The starting design is a 64-residue minibinder whose two helices lie against the [ribosomal protein bS18]-alanine N-acetyltransferase of an Acidobacteriota bacterium. Nothing here has been measured in the laboratory: the structures and all effects on binding are computed predictions.

Target sequence: MKTKADLEISDATADDLDAIHTLEVSCFPAPWRRDFFESELQGDSRLHLVARRDGSVVAYVFAMWFFDEMHVNKIAVAESERRKGIADALMDRCLEFARTNGISTVSLEVRQSNSGAQAFYEHLDFEPTYIRPRYYPDGEAAVVMVRHLPW

Starting binder: MTKEERLLDLFKQMAELYIIFQDFNQKYAAGIFEEEDLDEAIDYMKEKAKEFDELVKEYKKLAQ

Here is the predicted structure of the unmutated complex.
């Protein structure tokens, strides 16, 4: 029903911390602490975005970049809002930021069992590169996926 | 030390801190930390984040 055109994407602020942490706890078995999110919001060389629908935070991304590399540390979409193009819209903003800031590679981790997320990122021209064994608390490996941007 | 040599030195320090952040994120996701050790690790990483941010500011200023 709702499309990504109904979304408002903006920089995350301290006012968003409760909503972000609520989503983090619902999406991840080993959630970051709220005060770690707060610390990251104060950092330089970061990209922090929230997606809002009807004033409510429904997704976020936290990324860190250095020189010509960016790493997406966290991306989450509320379960009720999945498969509506929200992650695509957030990733488009990350990739546009990377382009305008001279960043030539963007990387992230995906659960090895999560073929849907891997296919999503492959659609965005990310490629699998290597495996981090026992990356997640339950012992599952992560696939490190990287996209190279032309400059 | 030339300007270019100082910029390279700052770059190396920032790169090392960036690697430390990635290592911390991996360990945190793996659940390796004990509860009491996690608080100390988070405080350490907050301090390293401030160091990184200060190096970024110095690098940008020197590179002008």
């Amino acid at each position: 029903m709702k499309t990504k055109a109904d979304l408002e994407i903006s920089d995350a602020t301290a006012d968003d911390l409760d909503a972000i942490h609520t989503l983090e706890v619902s999406c991840f078995p080993a959630p970051w602490r709220r005060d770690f999110f707060e610390s990251e919001l104060q950092g330089d060389s970061r990209l922090h975005l929230v997606a809002r629908r009807d004033g409510s935070v429904v997704a976020y991304v936290f990324a860190m970049w250095f020189f010509d590399e960016m790493h997406v540390n966290k991306i989450a979409v509320a379960e009720s809002e999945r498969r509506k193009g929200i992650a695509d819209a957030l990733m488009d903003r990350c990739l546009e930021f990377a382009r305008t800031n001279g960043i030539s590679t963007v990387s992230l981790e995906v659960r090895q069992s999560n073929s849907g997320a891997q296919a999503f990122y492959e659609h965005l021209d990310f490629e699998p590169t290597y495996i981090r064994p026992r990356y997640y608390p339950d012992g599952e490996a992560a696939v490190v996926m990287v996209r190279h941007l032309p400059w | 030390m030339t300007k270019e040599e100082r910029l390279l030195d700052l770059f190396k320090q920032m790169a090392e801190l960036y690697i430390i952040f990635q290592d911390f994120n991996q360990k945190y996701a793996a659940g390796i930390f004990e509860e009491e050790d996690l608080d100390e690790a988070i405080d350490y990483m907050k301090e390293k984040a401030k160091e990184f941010d200060e190096l970024v500011k110095e690098y940008k200023k020197l590179a002008q």

The binder's first helix sets Phe11, Met14, Ala15, Tyr18 and Phe21 against a hydrophobic patch formed by target Met64, Phe66 and Phe67. Farther along, it reaches target Trp32, Phe36 and Tyr135. The second helix adds Phe52 to the patch, while its Asp39, Lys46 and Asp53 form salt bridges with target Arg33, Asp35 and Arg46, respectively. Each round makes replacements in the parent sequence, the best binder so far, and is judged against it.

## Round 1: Phe52Ala+Asp53Arg

Binder Phe52 rests on target Met64 and Phe66. Its neighbour Asp53 lies against target Gly43 and Asp44, hydrogen-bonds to the latter's backbone and pairs with target Arg46. The double replacement is predicted to weaken binding, and no reliable pose emerges. Lost hydrophobic surface and a positive charge facing Arg46 could both contribute.

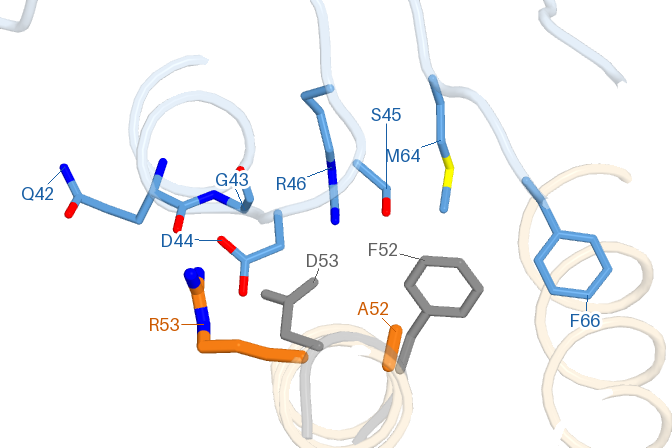
Phe52Ala+Asp53Arg laid onto the parent pose, with old side chains gray, new ones orange and target residues, including Asp44, Arg46, Met64 and Phe66, blue. Dashes in these pictures mark polar contacts in a single prediction; the text counts only contacts that most of the models share.

## Round 2: Phe52Tyr+Asp53Asn

The binder ring on target Met64 and Phe66 gains a hydroxyl, and the carboxylate facing target Arg46 becomes an amide. The modelled interaction gets weaker. The new contacts are uncertain, but asparagine cannot keep the salt bridge, and the hydroxyl may be costly to bury.

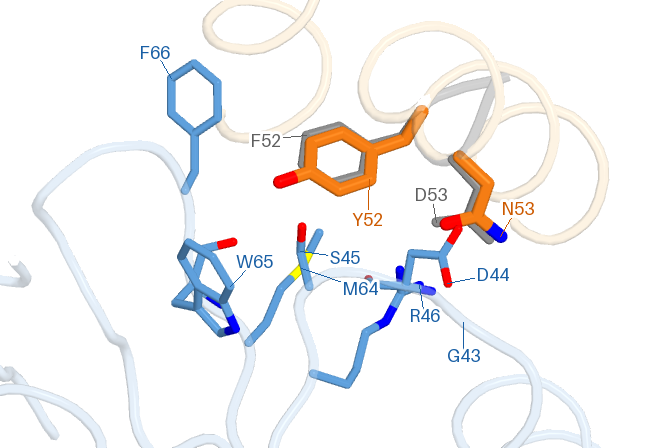
Phe52Tyr+Asp53Asn overlaid on the parent pose beside target Asp44, Arg46, Met64 and Phe66.

## Round 3: Phe52Ile

Here only the ring touching target Met64 and Phe66 changes, becoming a branched aliphatic group. This is predicted to be damaging. With no dependable pose, the reason is an inference: hydrophobicity alone may not substitute for the reach and flat face of phenylalanine.

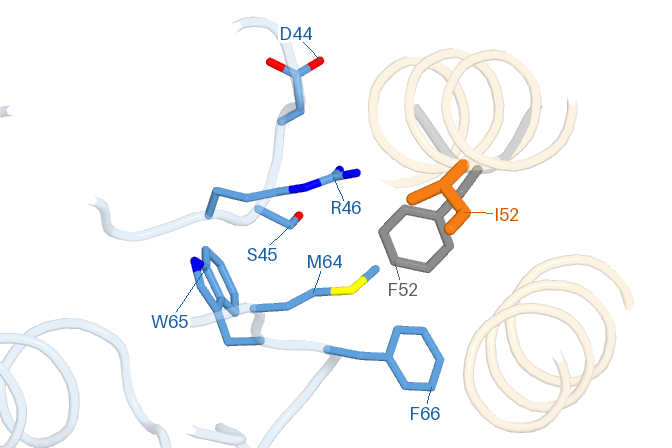
Phe52Ile superimposed on the parent pose near target Met64, Trp65 and Phe66.

## Round 4: Lys60Arg

Lys60, near the end of the binder's second helix, has no lasting contact with the target. Arginine is predicted to be tolerated, with no clear gain, so the parent sequence stays. Arg60 forms a salt bridge with target Asp44, and binder Tyr28 picks up target Phe36. An ion pair at the rim, where water competes, probably adds little.

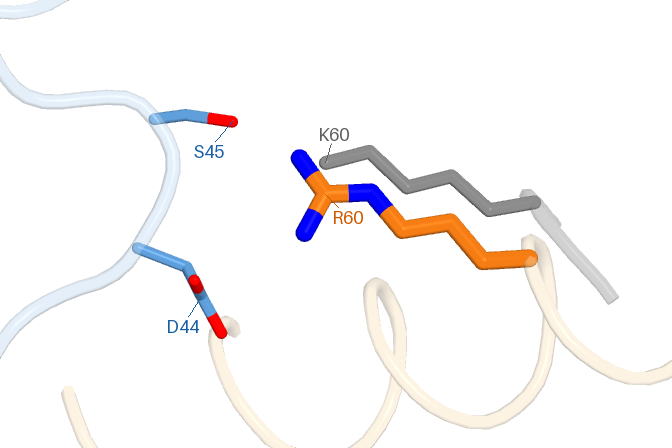
Lys60Arg beside target Asp44 and Ser45.

## Round 5: Ala49Ile

Binder Ala49 only grazes target Arg46. With isoleucine in its place, the modelled interaction gets weaker and the binder's placement becomes unclear. A bulky, branched hydrocarbon may fit poorly beside the charged target residues Glu40 and Arg46.

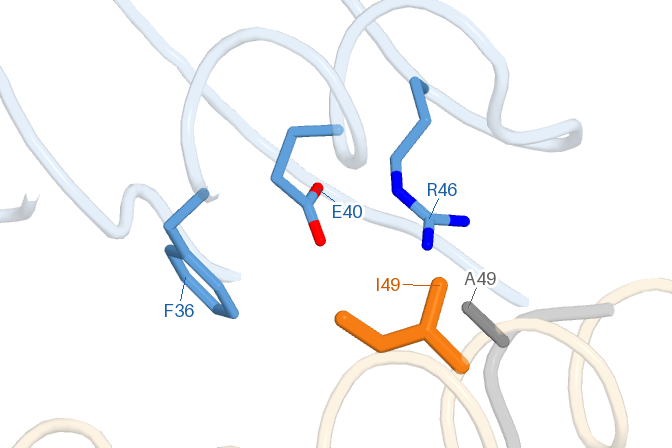
Ala49Ile with target Phe36, Glu40 and Arg46.

## Round 6: Phe52His

Histidine puts a smaller, more polar ring where binder Phe52 meets target Met64 and Phe66. The replacement is predicted to weaken binding. No trustworthy contacts can be assigned, but the result suggests that this patch needs a nonpolar surface, which an aromatic ring does not always supply.

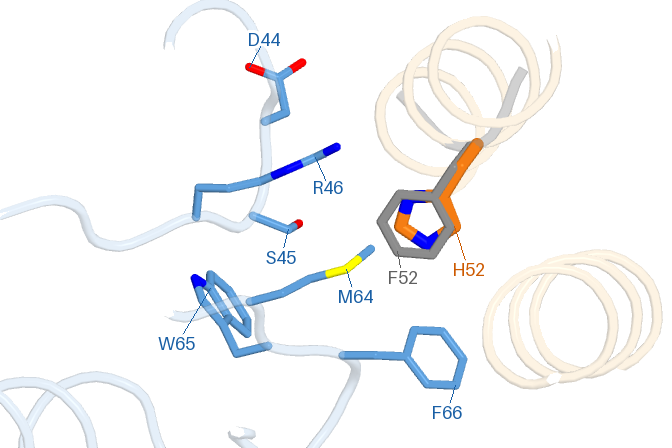
Phe52His laid onto the parent pose near target Arg46, Met64 and Phe66.

## Round 7: Ala15Leu+Lys46Tyr

Binder Ala15 touches target Phe66, while Lys46 on the other helix pairs with target Asp35 and leans on Ser39. Together the replacements are predicted to be damaging, and the pose is unresolved. Leucine may crowd a close contact, and tyrosine gives up the charge pairing; their effects cannot be separated.

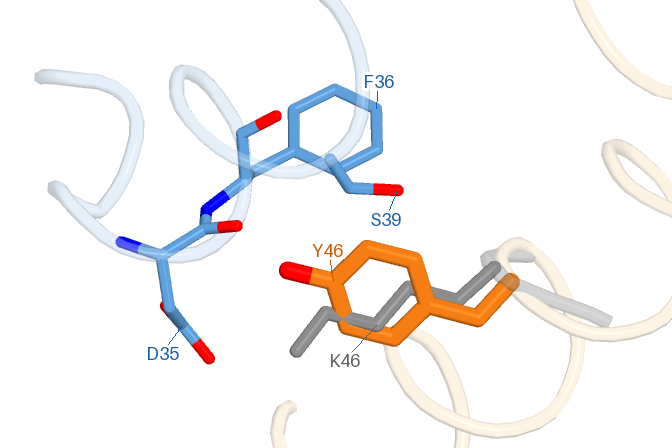
Lys46Tyr overlaid on the parent pose with target Asp35, Phe36 and Ser39.

## Round 8: Asp39Trp

A large indole replaces the binder carboxylate that pairs with target Arg33. Binding is predicted to weaken, and no convincing arrangement is found. Tryptophan can stack against arginine, but here that possibility apparently does not repay the loss of the salt bridge.

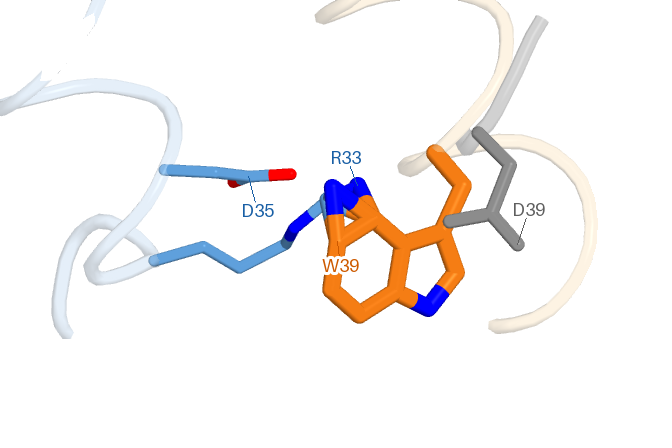
Asp39Trp beside target Arg33 and Asp35.

## Round 9: Phe52Gly

Glycine removes the whole binder side chain lying on target Met64 and Phe66. The modelled interaction gets weaker, with no settled pose to inspect. The likely costs are lost packing and a less stable helix, since glycine makes the backbone more flexible.

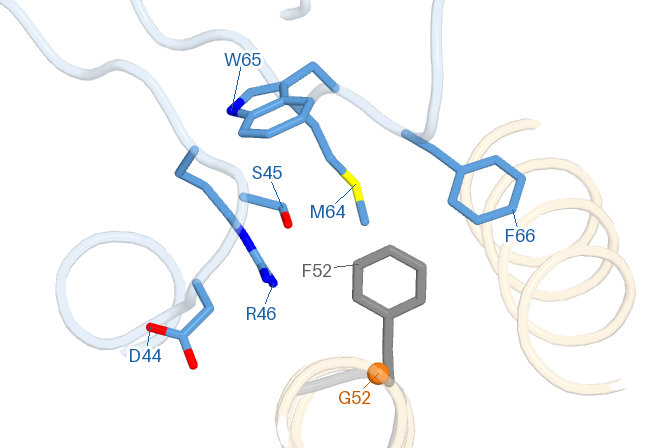
Phe52Gly superimposed on the parent pose near target Met64, Trp65 and Phe66.

## Round 10: Val56Leu

Binder Val56 just brushes target Ser45. Leucine leaves the modelled interaction essentially unchanged and is not carried forward. It reaches target Asp44 and Ser45, but binder Asp53 loses its packing against Asp44, so one contact may simply be traded for another.

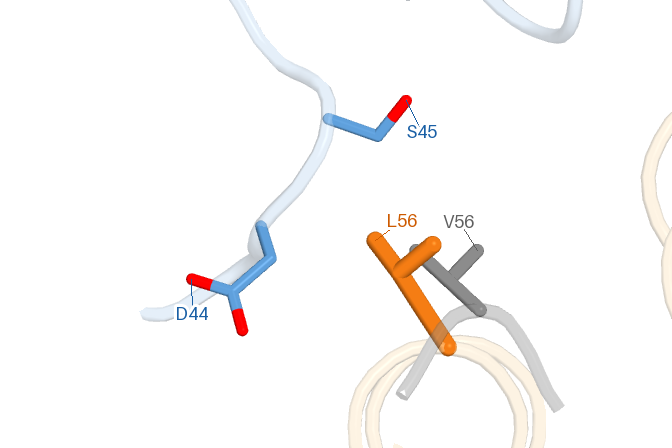
Val56Leu next to target Asp44 and Ser45.

## Round 11: Lys46Glu

This replacement reverses the charge of the binder lysine that pairs with target Asp35 and touches Ser39. It is predicted to be damaging. Although the resulting geometry is uncertain, loss of the salt bridge would explain both this result and Round 7, and glutamate may also repel Asp35.

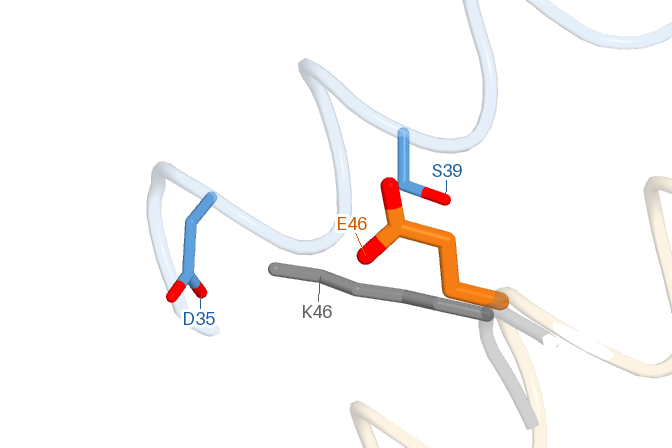
Lys46Glu with target Asp35 and Ser39.

## Round 12: Phe21Tyr+Gln22Lys

In the binder's first helix, Phe21 contacts target Met64 and Gln22 contacts target His71. The pair of replacements is predicted to strengthen binding and enters the parent sequence.

Tyr21 keeps its Met64 contact and hydrogen-bonds to target Glu40 and Arg46. Lys22 lies along target Met64 and His71 and forms a salt bridge with Glu69, which also gains a hydrogen bond from binder Tyr18. Elsewhere, binder Asn25 meets target Trp32, while binder Gln26, Ala29 and Ala30 lose contacts with target Tyr135. Both new side chains have a nonpolar body and a polar tip, which plausibly suits a hydrophobic patch bordered by charges, though neither can be credited alone.

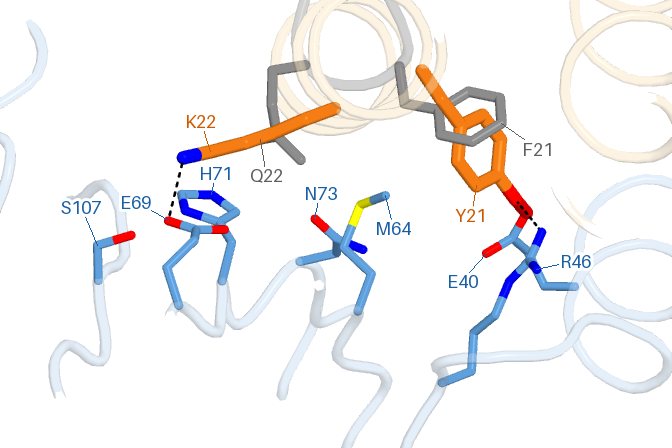
Phe21Tyr+Gln22Lys among target Glu40, Arg46, Met64, Glu69 and His71.

## Round 13: Tyr18Ile

Binder Tyr18 spreads across target Met64, Trp65, Phe66 and Glu69, and hydrogen-bonds to that glutamate. With isoleucine, the modelled interaction gets much weaker and no clear pose remains. The shorter side chain presumably can neither cover this surface nor replace the hydroxyl's bond.

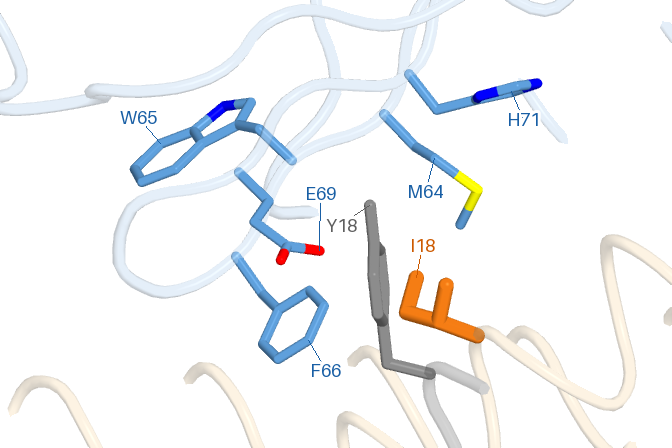
Tyr18Ile with target Met64, Trp65, Phe66 and Glu69.

## Round 14: Asp53Glu

Binder Asp53 touches target Gly43, pairs with Arg46 and bonds to the backbone of Asp44, close to that residue's own negative charge. Lengthening it by one methylene is predicted to be severely damaging. The new contacts cannot be placed reliably. Since the charge is preserved, the exact position of the carboxylate against this target loop seems to matter.

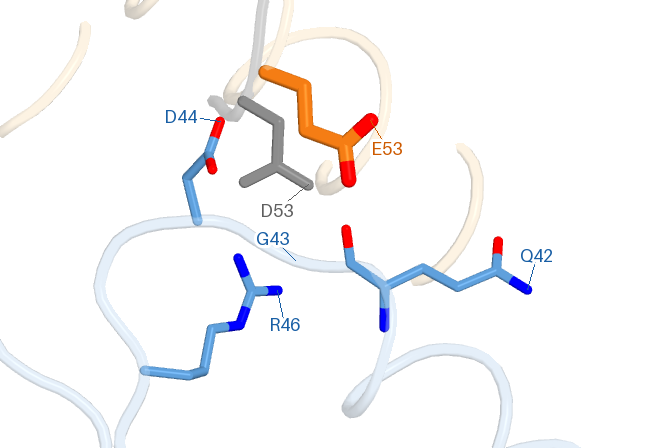
Asp53Glu laid onto the parent pose beside target Gly43, Asp44 and Arg46.

## Round 15: Phe24Leu

Binder Phe24 lies against the ring of target Phe36. Leucine is predicted to strengthen binding greatly, and it joins the parent sequence.

Leu24 itself has no persistent target contact. Binder Tyr21 now touches target Phe36, giving up its contacts with Arg46 and its packing on Glu40. New hydrogen bonds link binder Tyr18 to the backbone of target Glu69, and binder Gln26 to target Arg132. These changes do not readily explain so large a gain; perhaps the smaller side chain lets the helix seat better.

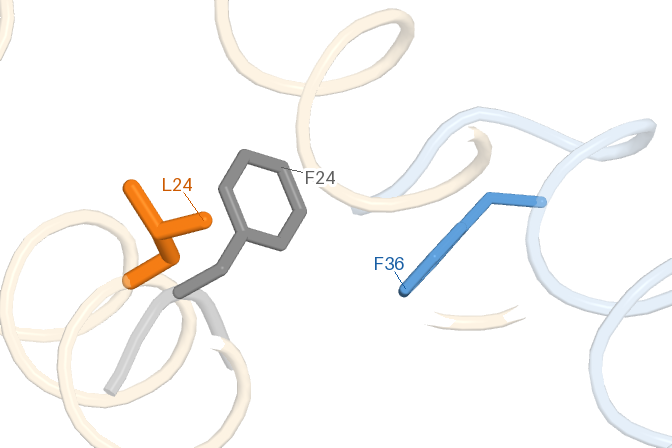
Phe24Leu near target Phe36.

## Round 16: Ala49Ser

Serine adds a hydroxyl to binder Ala49, which is only just within reach of target Glu40 and Arg46. The replacement is predicted to be advantageous and is kept.

Ser49 hydrogen-bonds to Arg46. Binder Tyr21 moves its packing from target Phe36 back to Glu40, and binder Lys22 and Asn25 gain contact with target Met64 and Trp32, respectively. Binder Lys27 loses a backbone hydrogen bond to target Tyr135, and binder Tyr28 leaves target Ala30. Read alongside Ala49Ile, this suggests a tight, polar site with room for a hydroxyl but little more.

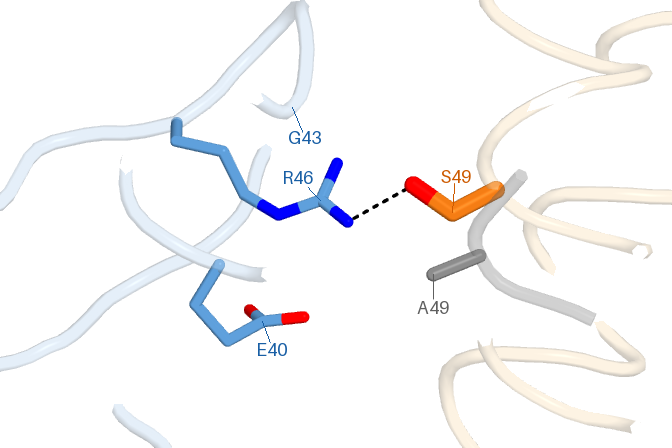
Ala49Ser with target Glu40, Gly43 and Arg46.

## Round 17: Leu24Phe+Gln26Thr

Binder Leu24 has no steady partner, whereas Gln26 now hydrogen-bonds to target His71 and Glu109 and, through its backbone, to Tyr135. With both replaced, the modelled interaction gets far weaker.

Phe24 returns to target Phe36. Thr26 keeps the bond to His71 but merely touches Glu109 and Tyr135. Binder Tyr21 loses target Glu40, which bonds instead to binder Asn25 as that residue leaves target Trp32. Restoring the ring probably undoes the gain of Round 15, though threonine's shorter reach may contribute.

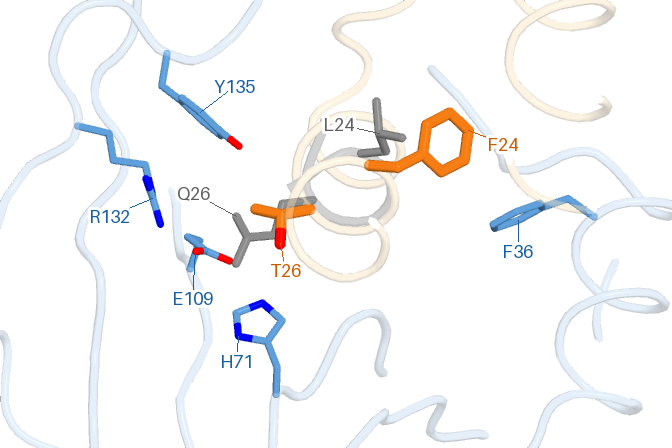
Leu24Phe+Gln26Thr with target Phe36, His71, Glu109 and Tyr135.

## Round 18: Tyr18Phe+Lys22Asn

Besides their packing around target Met64, both binder residues engage target Glu69, Tyr18 by a hydrogen bond and Lys22 by a salt bridge. Replacing them is predicted to weaken binding, so the parent sequence stands.

Phe18 still covers target Met64, Trp65 and Phe66, while Asn22 touches target His71 and bonds to Asn73. Binder Phe52 gains target Met64, and binder Lys60 pairs with target Asp44. These additions apparently fail to offset the release of Glu69, a loss shared by both replacements.

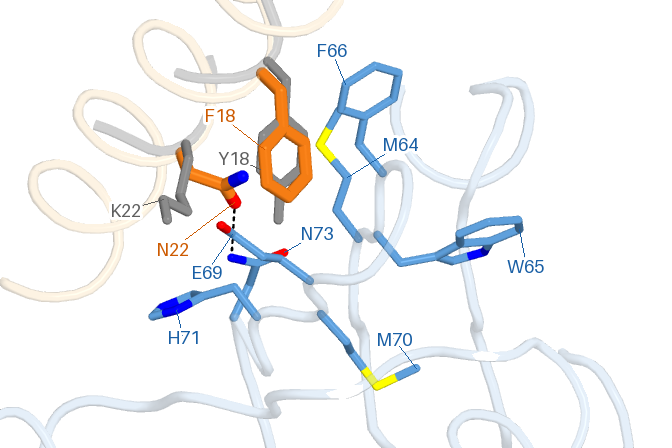
Tyr18Phe+Lys22Asn among target Met64, Phe66, Glu69, His71 and Asn73.

## What the target favors

The best design carries Phe21Tyr+Gln22Lys+Phe24Leu+Ala49Ser. Its modelled interaction is much stronger than that of the starting design, and its interface is predicted with confidence.

Final binder: MTKEERLLDLFKQMAELYIIYKDLNQKYAAGIFEEEDLDEAIDYMKEKSKEFDELVKEYKKLAQ

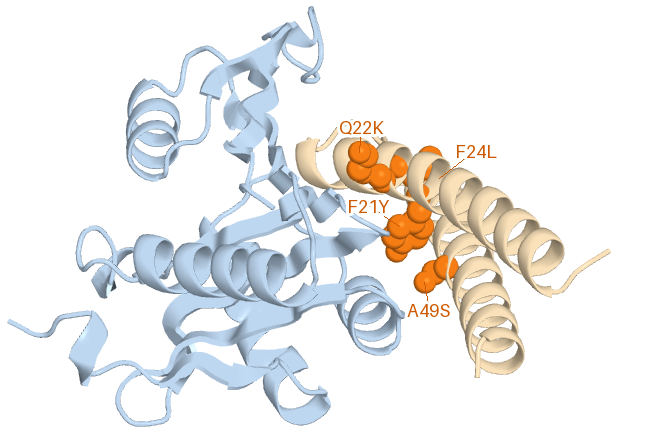
The final complex, with the target pale blue, the binder pale orange and the side chains that differ from the start as orange spheres.

The predictions favor a binder that covers the hydrophobic patch around target Met64 and Phe66 while satisfying the charges at its border. On the first helix, that means tyrosine at 18 and, judged as a pair, tyrosine at 21 and lysine at 22, with polar tips reaching target Glu40 and Glu69. Leucine is preferred to phenylalanine at 24, despite making less contact. Binder Gln26 bonds to target His71 and Glu109, and binder Phe11, Met14 and Tyr28 add packing, but their individual contributions are untested.

On the second helix, the predictions favor phenylalanine at 52, a small polar serine at 49 facing target Arg46, and a short aspartate at 53 against the backbone of target Asp44. Binder Asp39 and Lys46 supply the countercharges for target Arg33 and Asp35, while the replacements tried at 56 and 60 make little difference. The changes to avoid, on these predictions, are removing or reversing those countercharges, putting hydrophobic bulk at 49, lengthening the side chain at 53, and giving up the rings at 18 or 52.